# Tuning a minibinder against a TRASH domain-containing protein

The target is a TRASH domain-containing protein, or possibly one domain of it, with this sequence: MKIEKEYYCDNCGKKLELYGQVYTHIGNEQLYCSPTCLVNYECSAFRTLDEAKKYLVQRGYKNAMNEKIPCTECEKELKANQPVFKDLDDYIYCSPECLLLYSYSYKETLNDVLTEIDKYGI

The binder starts as this 77-residue helical sequence: GKSPKESRDEFFRRFLEALEREDPESAAIFRRALEAYQDTDENPQNYTYGEKRAALAPAHEVMRRKLDEMKAFHRSQ

Predicted complex (target, then binder):
Amino acid sequence: MKIEKEYYCDNCGKKLELYGQVYTHIGNEQLYCSPTCLVNYECSAFRTLDEAKKYLVQRGYKNAMNEKIPCTECEKELKANQPVFKDLDDYIYCSPECLLLYSYSYKETLNDVLTEIDKYGI
Amino acid sequence: GKSPKESRDEFFRRFLEALEREDPESAAIFRRALEAYQDTDENPQNYTYGEKRAALAPAHEVMRRKLDEMKAFHRSQ
Repeated sequence: MKIEKEYYCDNCGKKLELYGQVYTHIGNEQLYCSPTCLVNYECSAFRTLDEAKKYLVQRGYKNAMNEKIPCTECEKELKANQPVFKDLDDYIYCSPECLLLYSYSYKETLNDVLTEIDKYGI
Repeated sequence: GKSPKESRDEFFRRFLEALEREDPESAAIFRRALEAYQDTDENPQNYTYGEKRAALAPAHEVMRRKLDEMKAFHRSQ
């Protein structure tokens, strides 16, 4: 039926099956076979919050070095020397799991994801 | 294809269009928050990181709620 279009994990290249599990940001064209692959493609790690703040200063945000920064998903205050993570939109998280939760990514089949894309005209 | 950011911007636009037809009150919240978020991305020199994060939060909450409702409805069929 629609077998002519094939889909592959955007991080590792594994072929995705129509009723197999996939992971995505809703609305993105990128598809992943696992949460690990989503994180590898979209998540950047910083060894410390202070390094992430330097990035935010380079990006242009005011007062980022002196600002308290909570995790975007769980809202716990991040400590200066702890590892932190950012997504492609430059939001900061305490962990890749919080990034996954905020991205609205969870287990769905490829068929489910494609149905959502059709519904919203993406 | 499109970058994740380009795909996200296109998704936000289409989501807002659908929301305006189905739930205008939520659409007004989403539209205002999206406009504020886009300004923080285009003009970071005017904002702290905290202001950037706060700008998107109402839109994210609307989106998460509506998509959860859609998925619950879909599974019930």

The site spans target helices, strands and loops. It combines aromatic residues such as Tyr61, Tyr91, Tyr104 and Tyr120 with charged ones such as Arg59, Glu73 and Asp89.

All structures here are computed, and every effect on binding is judged from a prediction model's score for the interface, not measured. Each trial mutates the parent sequence, meaning the best binder so far.

## 1. Y49P and M70I

What do Y49P and M70I do to the starting design?

They are predicted to impair binding and are dropped. Binder Tyr49 lies against target Leu56, Ile69, Tyr91 and Ile92, hydrogen bonding to Thr72 and the Ile92 backbone. Proline loses those bonds, the Tyr91 and Ile92 packing, and a backbone bond to target Glu67. That probably matters most, although binder Ile70 also gives up contact with target Glu116.

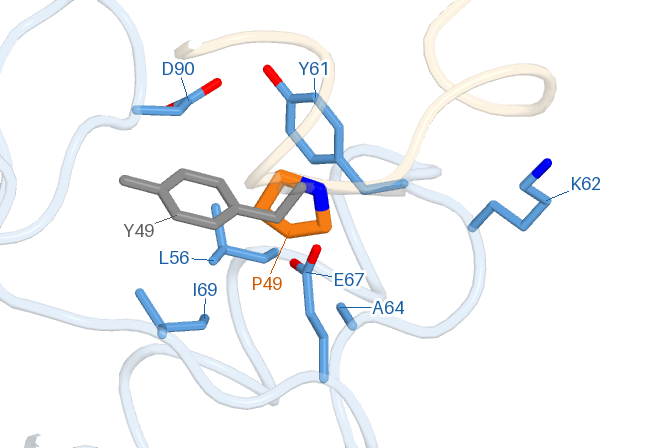
Y49P is shown with the old side chain gray, the new one orange and target residues, including Leu56, Tyr61 and Ile69, blue. Each close-up shows one of several predicted models, with close polar atoms joined by dashes; the description keeps to bonds found in a majority of the models.

## 2. Q45T and H74Q

How does the binder respond to Q45T and H74Q?

The modelled interaction stays about the same, so the parent sequence stands. Binder Thr45 rests on target Gly60, which glutamine only grazes. Neither histidine nor glutamine at binder position 74 has a lasting partner in this pose.

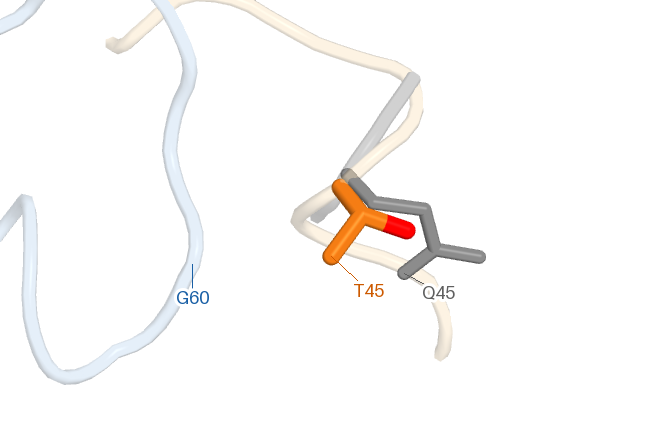
Q45T is shown beside target Gly60.

## 3. R14W and H60W

What follows from two tryptophans, R14W and H60W?

The variant is inferior by the score and is discarded. In the binder's first helix, Trp14 meets target Tyr120 and Ile122 but lacks arginine's hydrogen bond to the Gly121 backbone. Binder Trp60 still touches target Tyr102 but no longer bonds to its backbone. Extra bulk apparently does not repay the lost polar contacts.

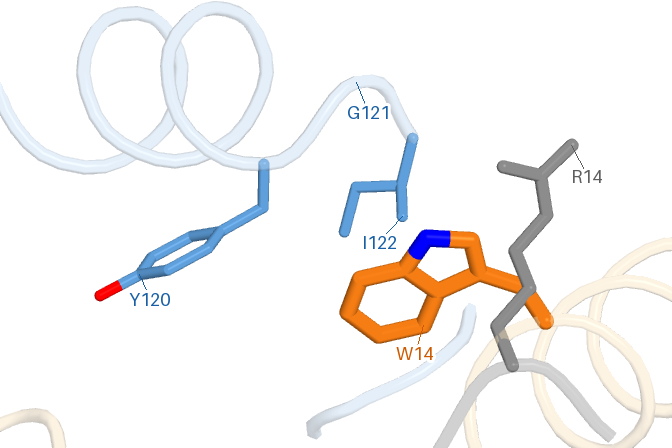
R14W is shown with target Tyr120, Gly121 and Ile122.

## 4. A18G, N46A and R53Q

How do A18G, N46A and R53Q fare together?

Predicted binding hardly changes, and none is kept. Binder Gly18 loses target Tyr120, while binder position 46 remains marginal. Binder Gln53 keeps target Tyr91 and exchanges packing on Pro70 for hydrogen bonds to its backbone and to Thr72. Gains and losses may cancel.

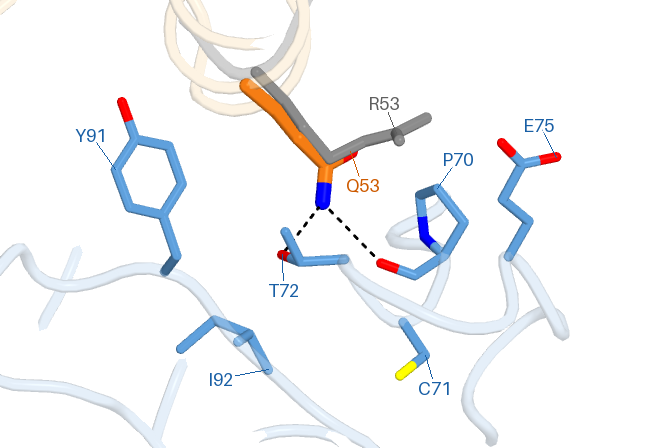
R53Q is shown near target Pro70, Thr72 and Tyr91.

## 5. Y49F, L56H and R64S

What happens with Y49F, L56H and R64S in the binder's third helix?

The modelled interaction gets weaker, and the parent sequence stays. Binder Phe49 preserves the ring packing but, lacking a hydroxyl, bonds to neither target Thr72 nor Ile92. Binder Ser64 loses the salt bridge to target Glu73. Either loss could outweigh the new hydrogen bond from binder His56 to target Tyr102.

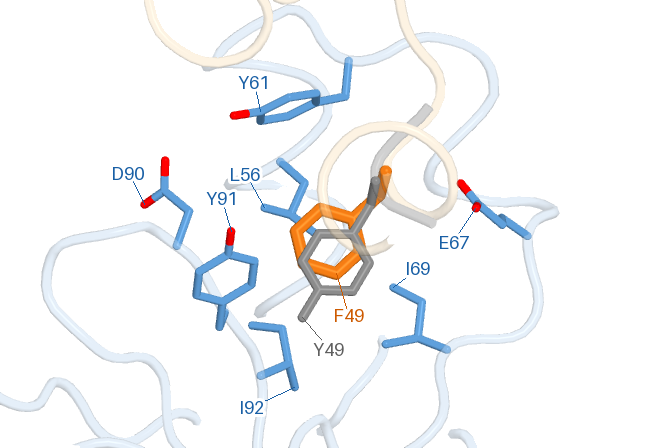
Y49F is shown among target Leu56, Ile69, Tyr91 and Ile92.

## 6. D41E and L56W

What comes of the larger side chains in D41E and L56W?

The variant is about level by the score and is not adopted. Binder Glu41 retains the negative charge and the salt bridge to target Arg59. Binder Trp56 sits on target Tyr91, as leucine does, so both positions keep much the same role.

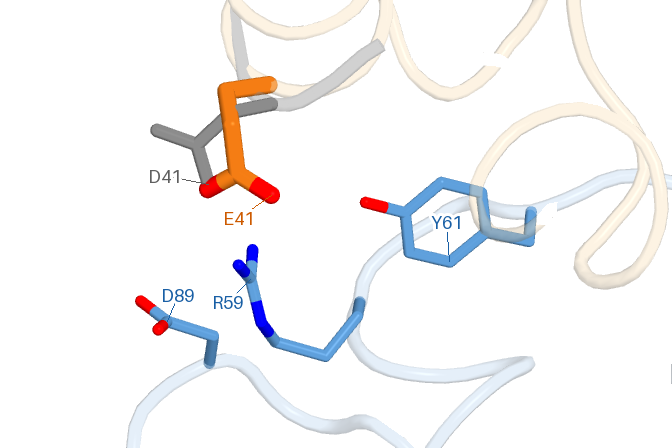
D41E is shown with target Arg59, Tyr61 and Asp89.

## 7. L56W, M70V and S76A

What if L56W comes with M70V and S76A?

This combination is predicted to improve binding and becomes the parent sequence. Binder Trp56 now spans target Tyr91 and Tyr102. Binder Val70 only brushes target Lys119 and Tyr120, and binder Ala76 has no stable contact. The broader aromatic packing is a plausible cause, but L56W brings no gain in trial 6 and cannot take sole credit.

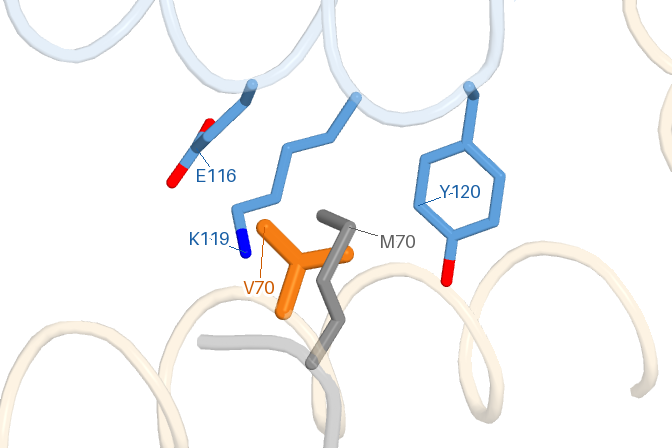
M70V is shown near target Glu116, Lys119 and Tyr120.

## 8. R14Y, D41Y and Y49R

How does this parent sequence take R14Y, D41Y and Y49R?

The modelled interaction gets much weaker, and all three are dropped. Binder Arg49 loses the packing on target Tyr91 and Ile92 and the bond to Thr72; a charge probably suits this largely hydrophobic pocket poorly. Binder Tyr41 cannot form the salt bridge to target Arg59, while binder position 14 stays peripheral.

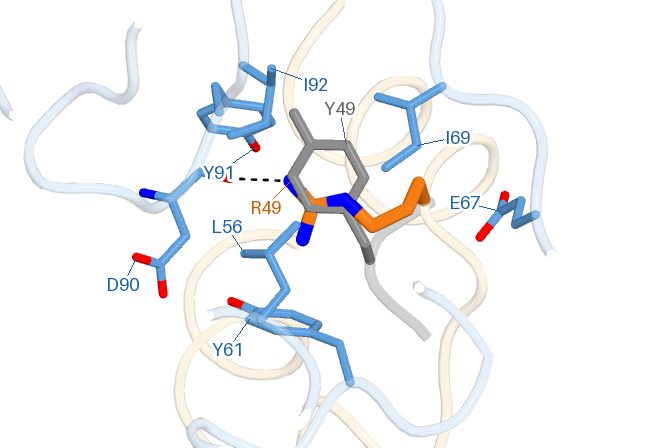
Y49R is shown among target Leu56, Glu67, Ile69 and Asp90.

## 9. F15H and R53Y

Where do F15H and R53Y leave the design?

Predicted binding is essentially unchanged, so neither is retained. Binder His15 lets go of target Tyr120. Binder Tyr53 keeps target Pro70 and Thr72, loses Tyr91 and adds a hydrogen bond to Glu75. Together with trial 4, this suggests that position 53 accepts varied side chains.

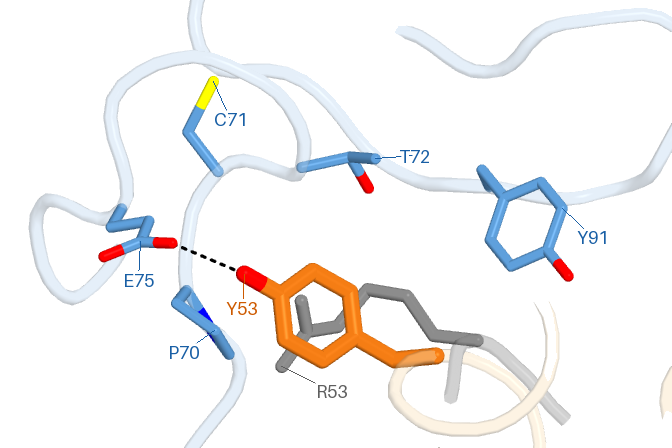
R53Y is shown with target Pro70, Thr72 and Glu75.

## 10. R14I, T48L and R64K

What is the effect of R14I, T48L and R64K?

They are predicted to impair binding severely and are discarded. The binder cannot be placed reliably, so its contacts offer no explanation. In the parent sequence, Arg64 engages target Glu73, Leu101 and Tyr104, while the other two positions make only glancing contact. No single mutation can be blamed.

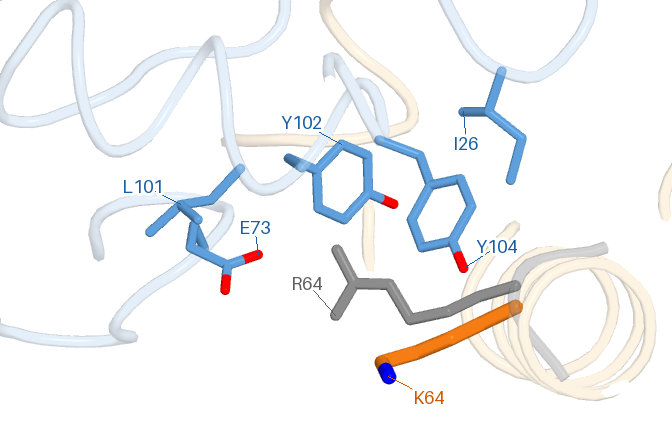
R64K is shown near target Glu73, Leu101 and Tyr104, with the variant laid onto the earlier pose.

## 11. R8L and F73V

What results from pairing R8L with F73V?

The pair is inferior by the score, leaving the parent sequence in place. Binder Leu8 trades a salt bridge with target Asp89 for packing on His25. Binder position 73 has no lasting target contact either way, so any effect there is presumably indirect.

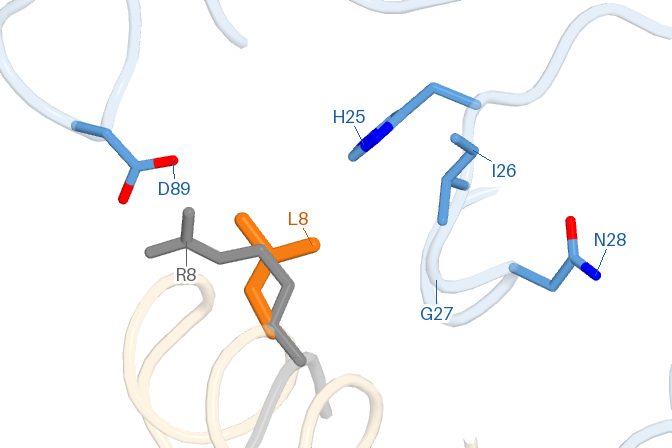
R8L is shown with target His25, Ile26 and Asp89.

## 12. P4N and T48W

How do P4N and T48W affect the complex?

The modelled interaction gets far weaker, and both are rejected. In the parent sequence, Pro4 rests on target Gln30, Tyr41 and Leu88, and binder Thr48 occupies the loop just before Tyr49. Losing the proline or crowding that loop might be responsible, but the variant's placement is too uncertain to tell.

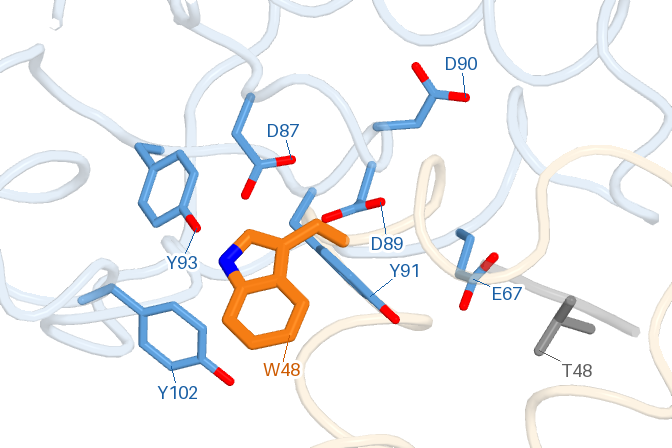
T48W is shown near target Glu67, Asp90 and Tyr91, with the variant laid onto the earlier pose.

## 13. R64V, K66E and E69M

What do the charge changes R64V, K66E and E69M bring?

The score is about the same, and the parent sequence stands. Binder Val64 loses the salt bridge to target Glu73, and binder positions 66 and 69 leave target Tyr120. The pose shifts, however, bringing binder Val70 and His74 onto target Ile26 and pairing binder Arg75 with target Glu108. These contacts may compensate, so Arg64 appears dispensable here.

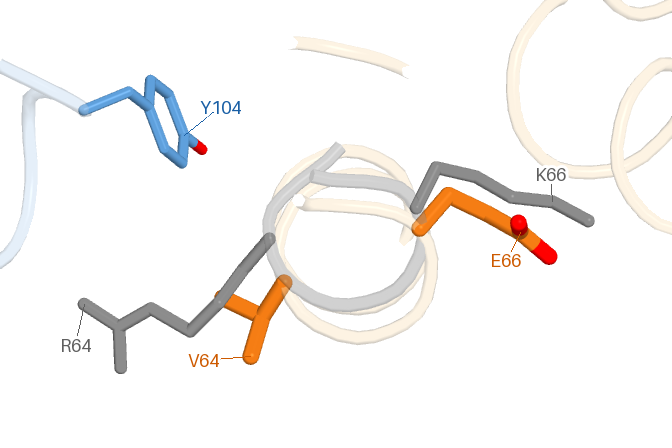
R64V and K66E are shown with target Tyr104, with the old binder laid onto the new pose.

## 14. R8L and A72K

What if R8L is paired with A72K?

The variant is superior by the score and becomes the parent sequence. Binder Leu8 again gives up the salt bridge to target Asp89, but now lies against hydrophobic Ile26 and Leu88. Binder Lys72 reaches target Tyr120, where alanine has no stable contact. The contrast with trial 11 suggests that the accompanying mutation matters, though neither is tested alone.

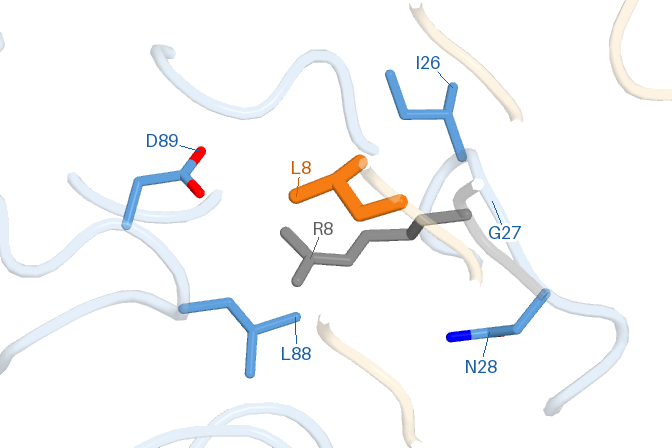
R8L is shown with target Ile26, Leu88 and Asp89.

## 15. S7K, Q45E and H74S

How do S7K, Q45E and H74S compare with this parent sequence?

They are predicted to impair binding greatly and are dropped. Unlike in trial 2, the parent's His74 now contacts target Ile26 and hydrogen bonds to the His25 and Asn28 backbones. Serine loses all of this. Binder Lys7 gains target Glu29, but binder Leu8 leaves its hydrophobic partners. Binder position 45 remains marginal.

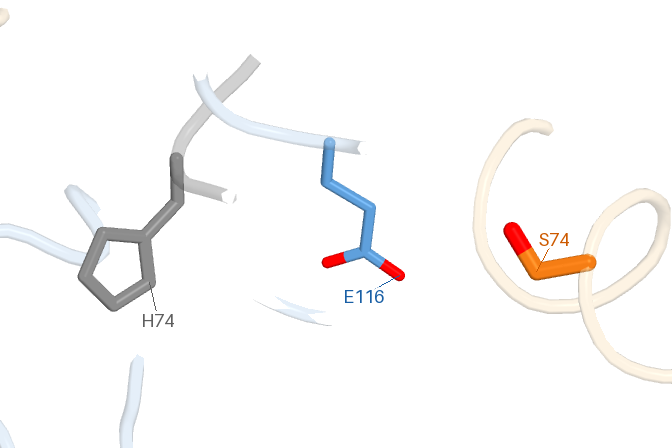
H74S is shown near target Glu116, with the old binder laid onto the new pose.

## 16. S7K and H74S

What do S7K and H74S do without Q45E?

The modelled interaction again gets much weaker, so the drop does not require Q45E, and the pair is discarded. Binder Ser74 loses histidine's contacts, binder Lys7 meets target Glu29, and binder Leu8 leaves target Ile26. Removing histidine is a likely cause, but S7K may contribute.

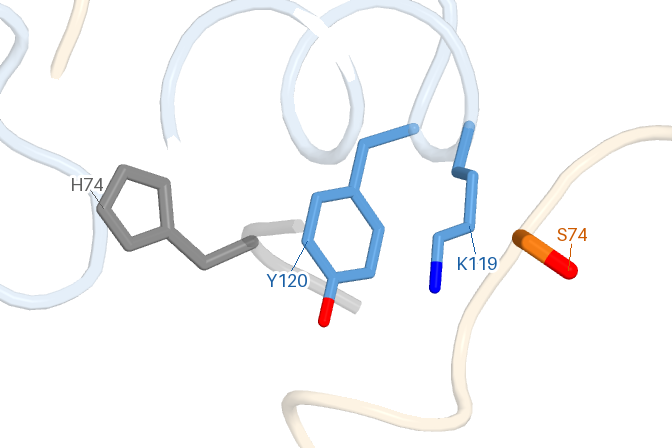
H74S is shown near target Lys119 and Tyr120, with the old binder laid onto the new pose.

## What this target wants from a binder

The best design overall comes from trial 14. It carries R8L, L56W, M70V, A72K and S76A, has a confidently modelled interface and is predicted to bind better than the start: GKSPKESLDEFFRRFLEALEREDPESAAIFRRALEAYQDTDENPQNYTYGEKRAAWAPAHEVMRRKLDEVKKFHRAQ

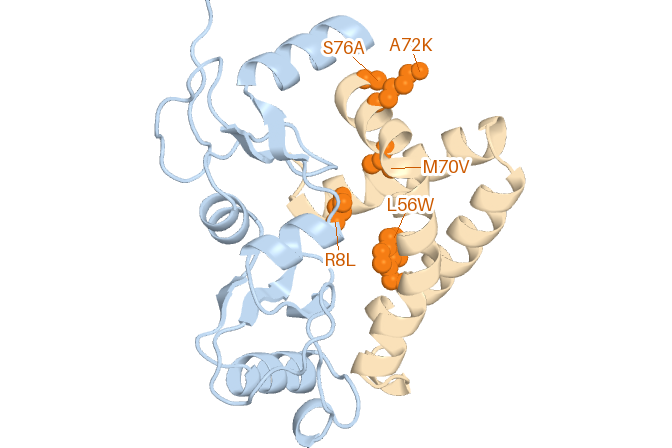
The final complex is shown with the target pale blue, the binder pale orange and side chains that differ from the start as orange spheres.

The predictions favor tyrosine at binder position 49, packing among target Leu56, Ile69, Tyr91 and Ile92 while hydrogen bonding to Thr72. Nearby, they favor an acid at binder position 41 for target Arg59 and a large hydrophobic side chain at binder position 56 for target Tyr91 and Tyr102. Binder Lys52, never mutated, also engages target Tyr61, Asp90 and Tyr91.

In the final pose, binder Leu8 and His74 both meet target Ile26, binder Lys72 lies on target Tyr120, and binder Lys71 and Arg75 pair with target Glu108 and Glu116. Binder position 53 appears tolerant.

The predictions disfavor variants that replace Tyr49, as well as the combinations R14W with H60W, R8L with F73V, P4N with T48W, S7K with H74S, and R14I with T48L and R64K. Because every trial changes several residues, these warnings apply more firmly to the combinations than to any one mutation.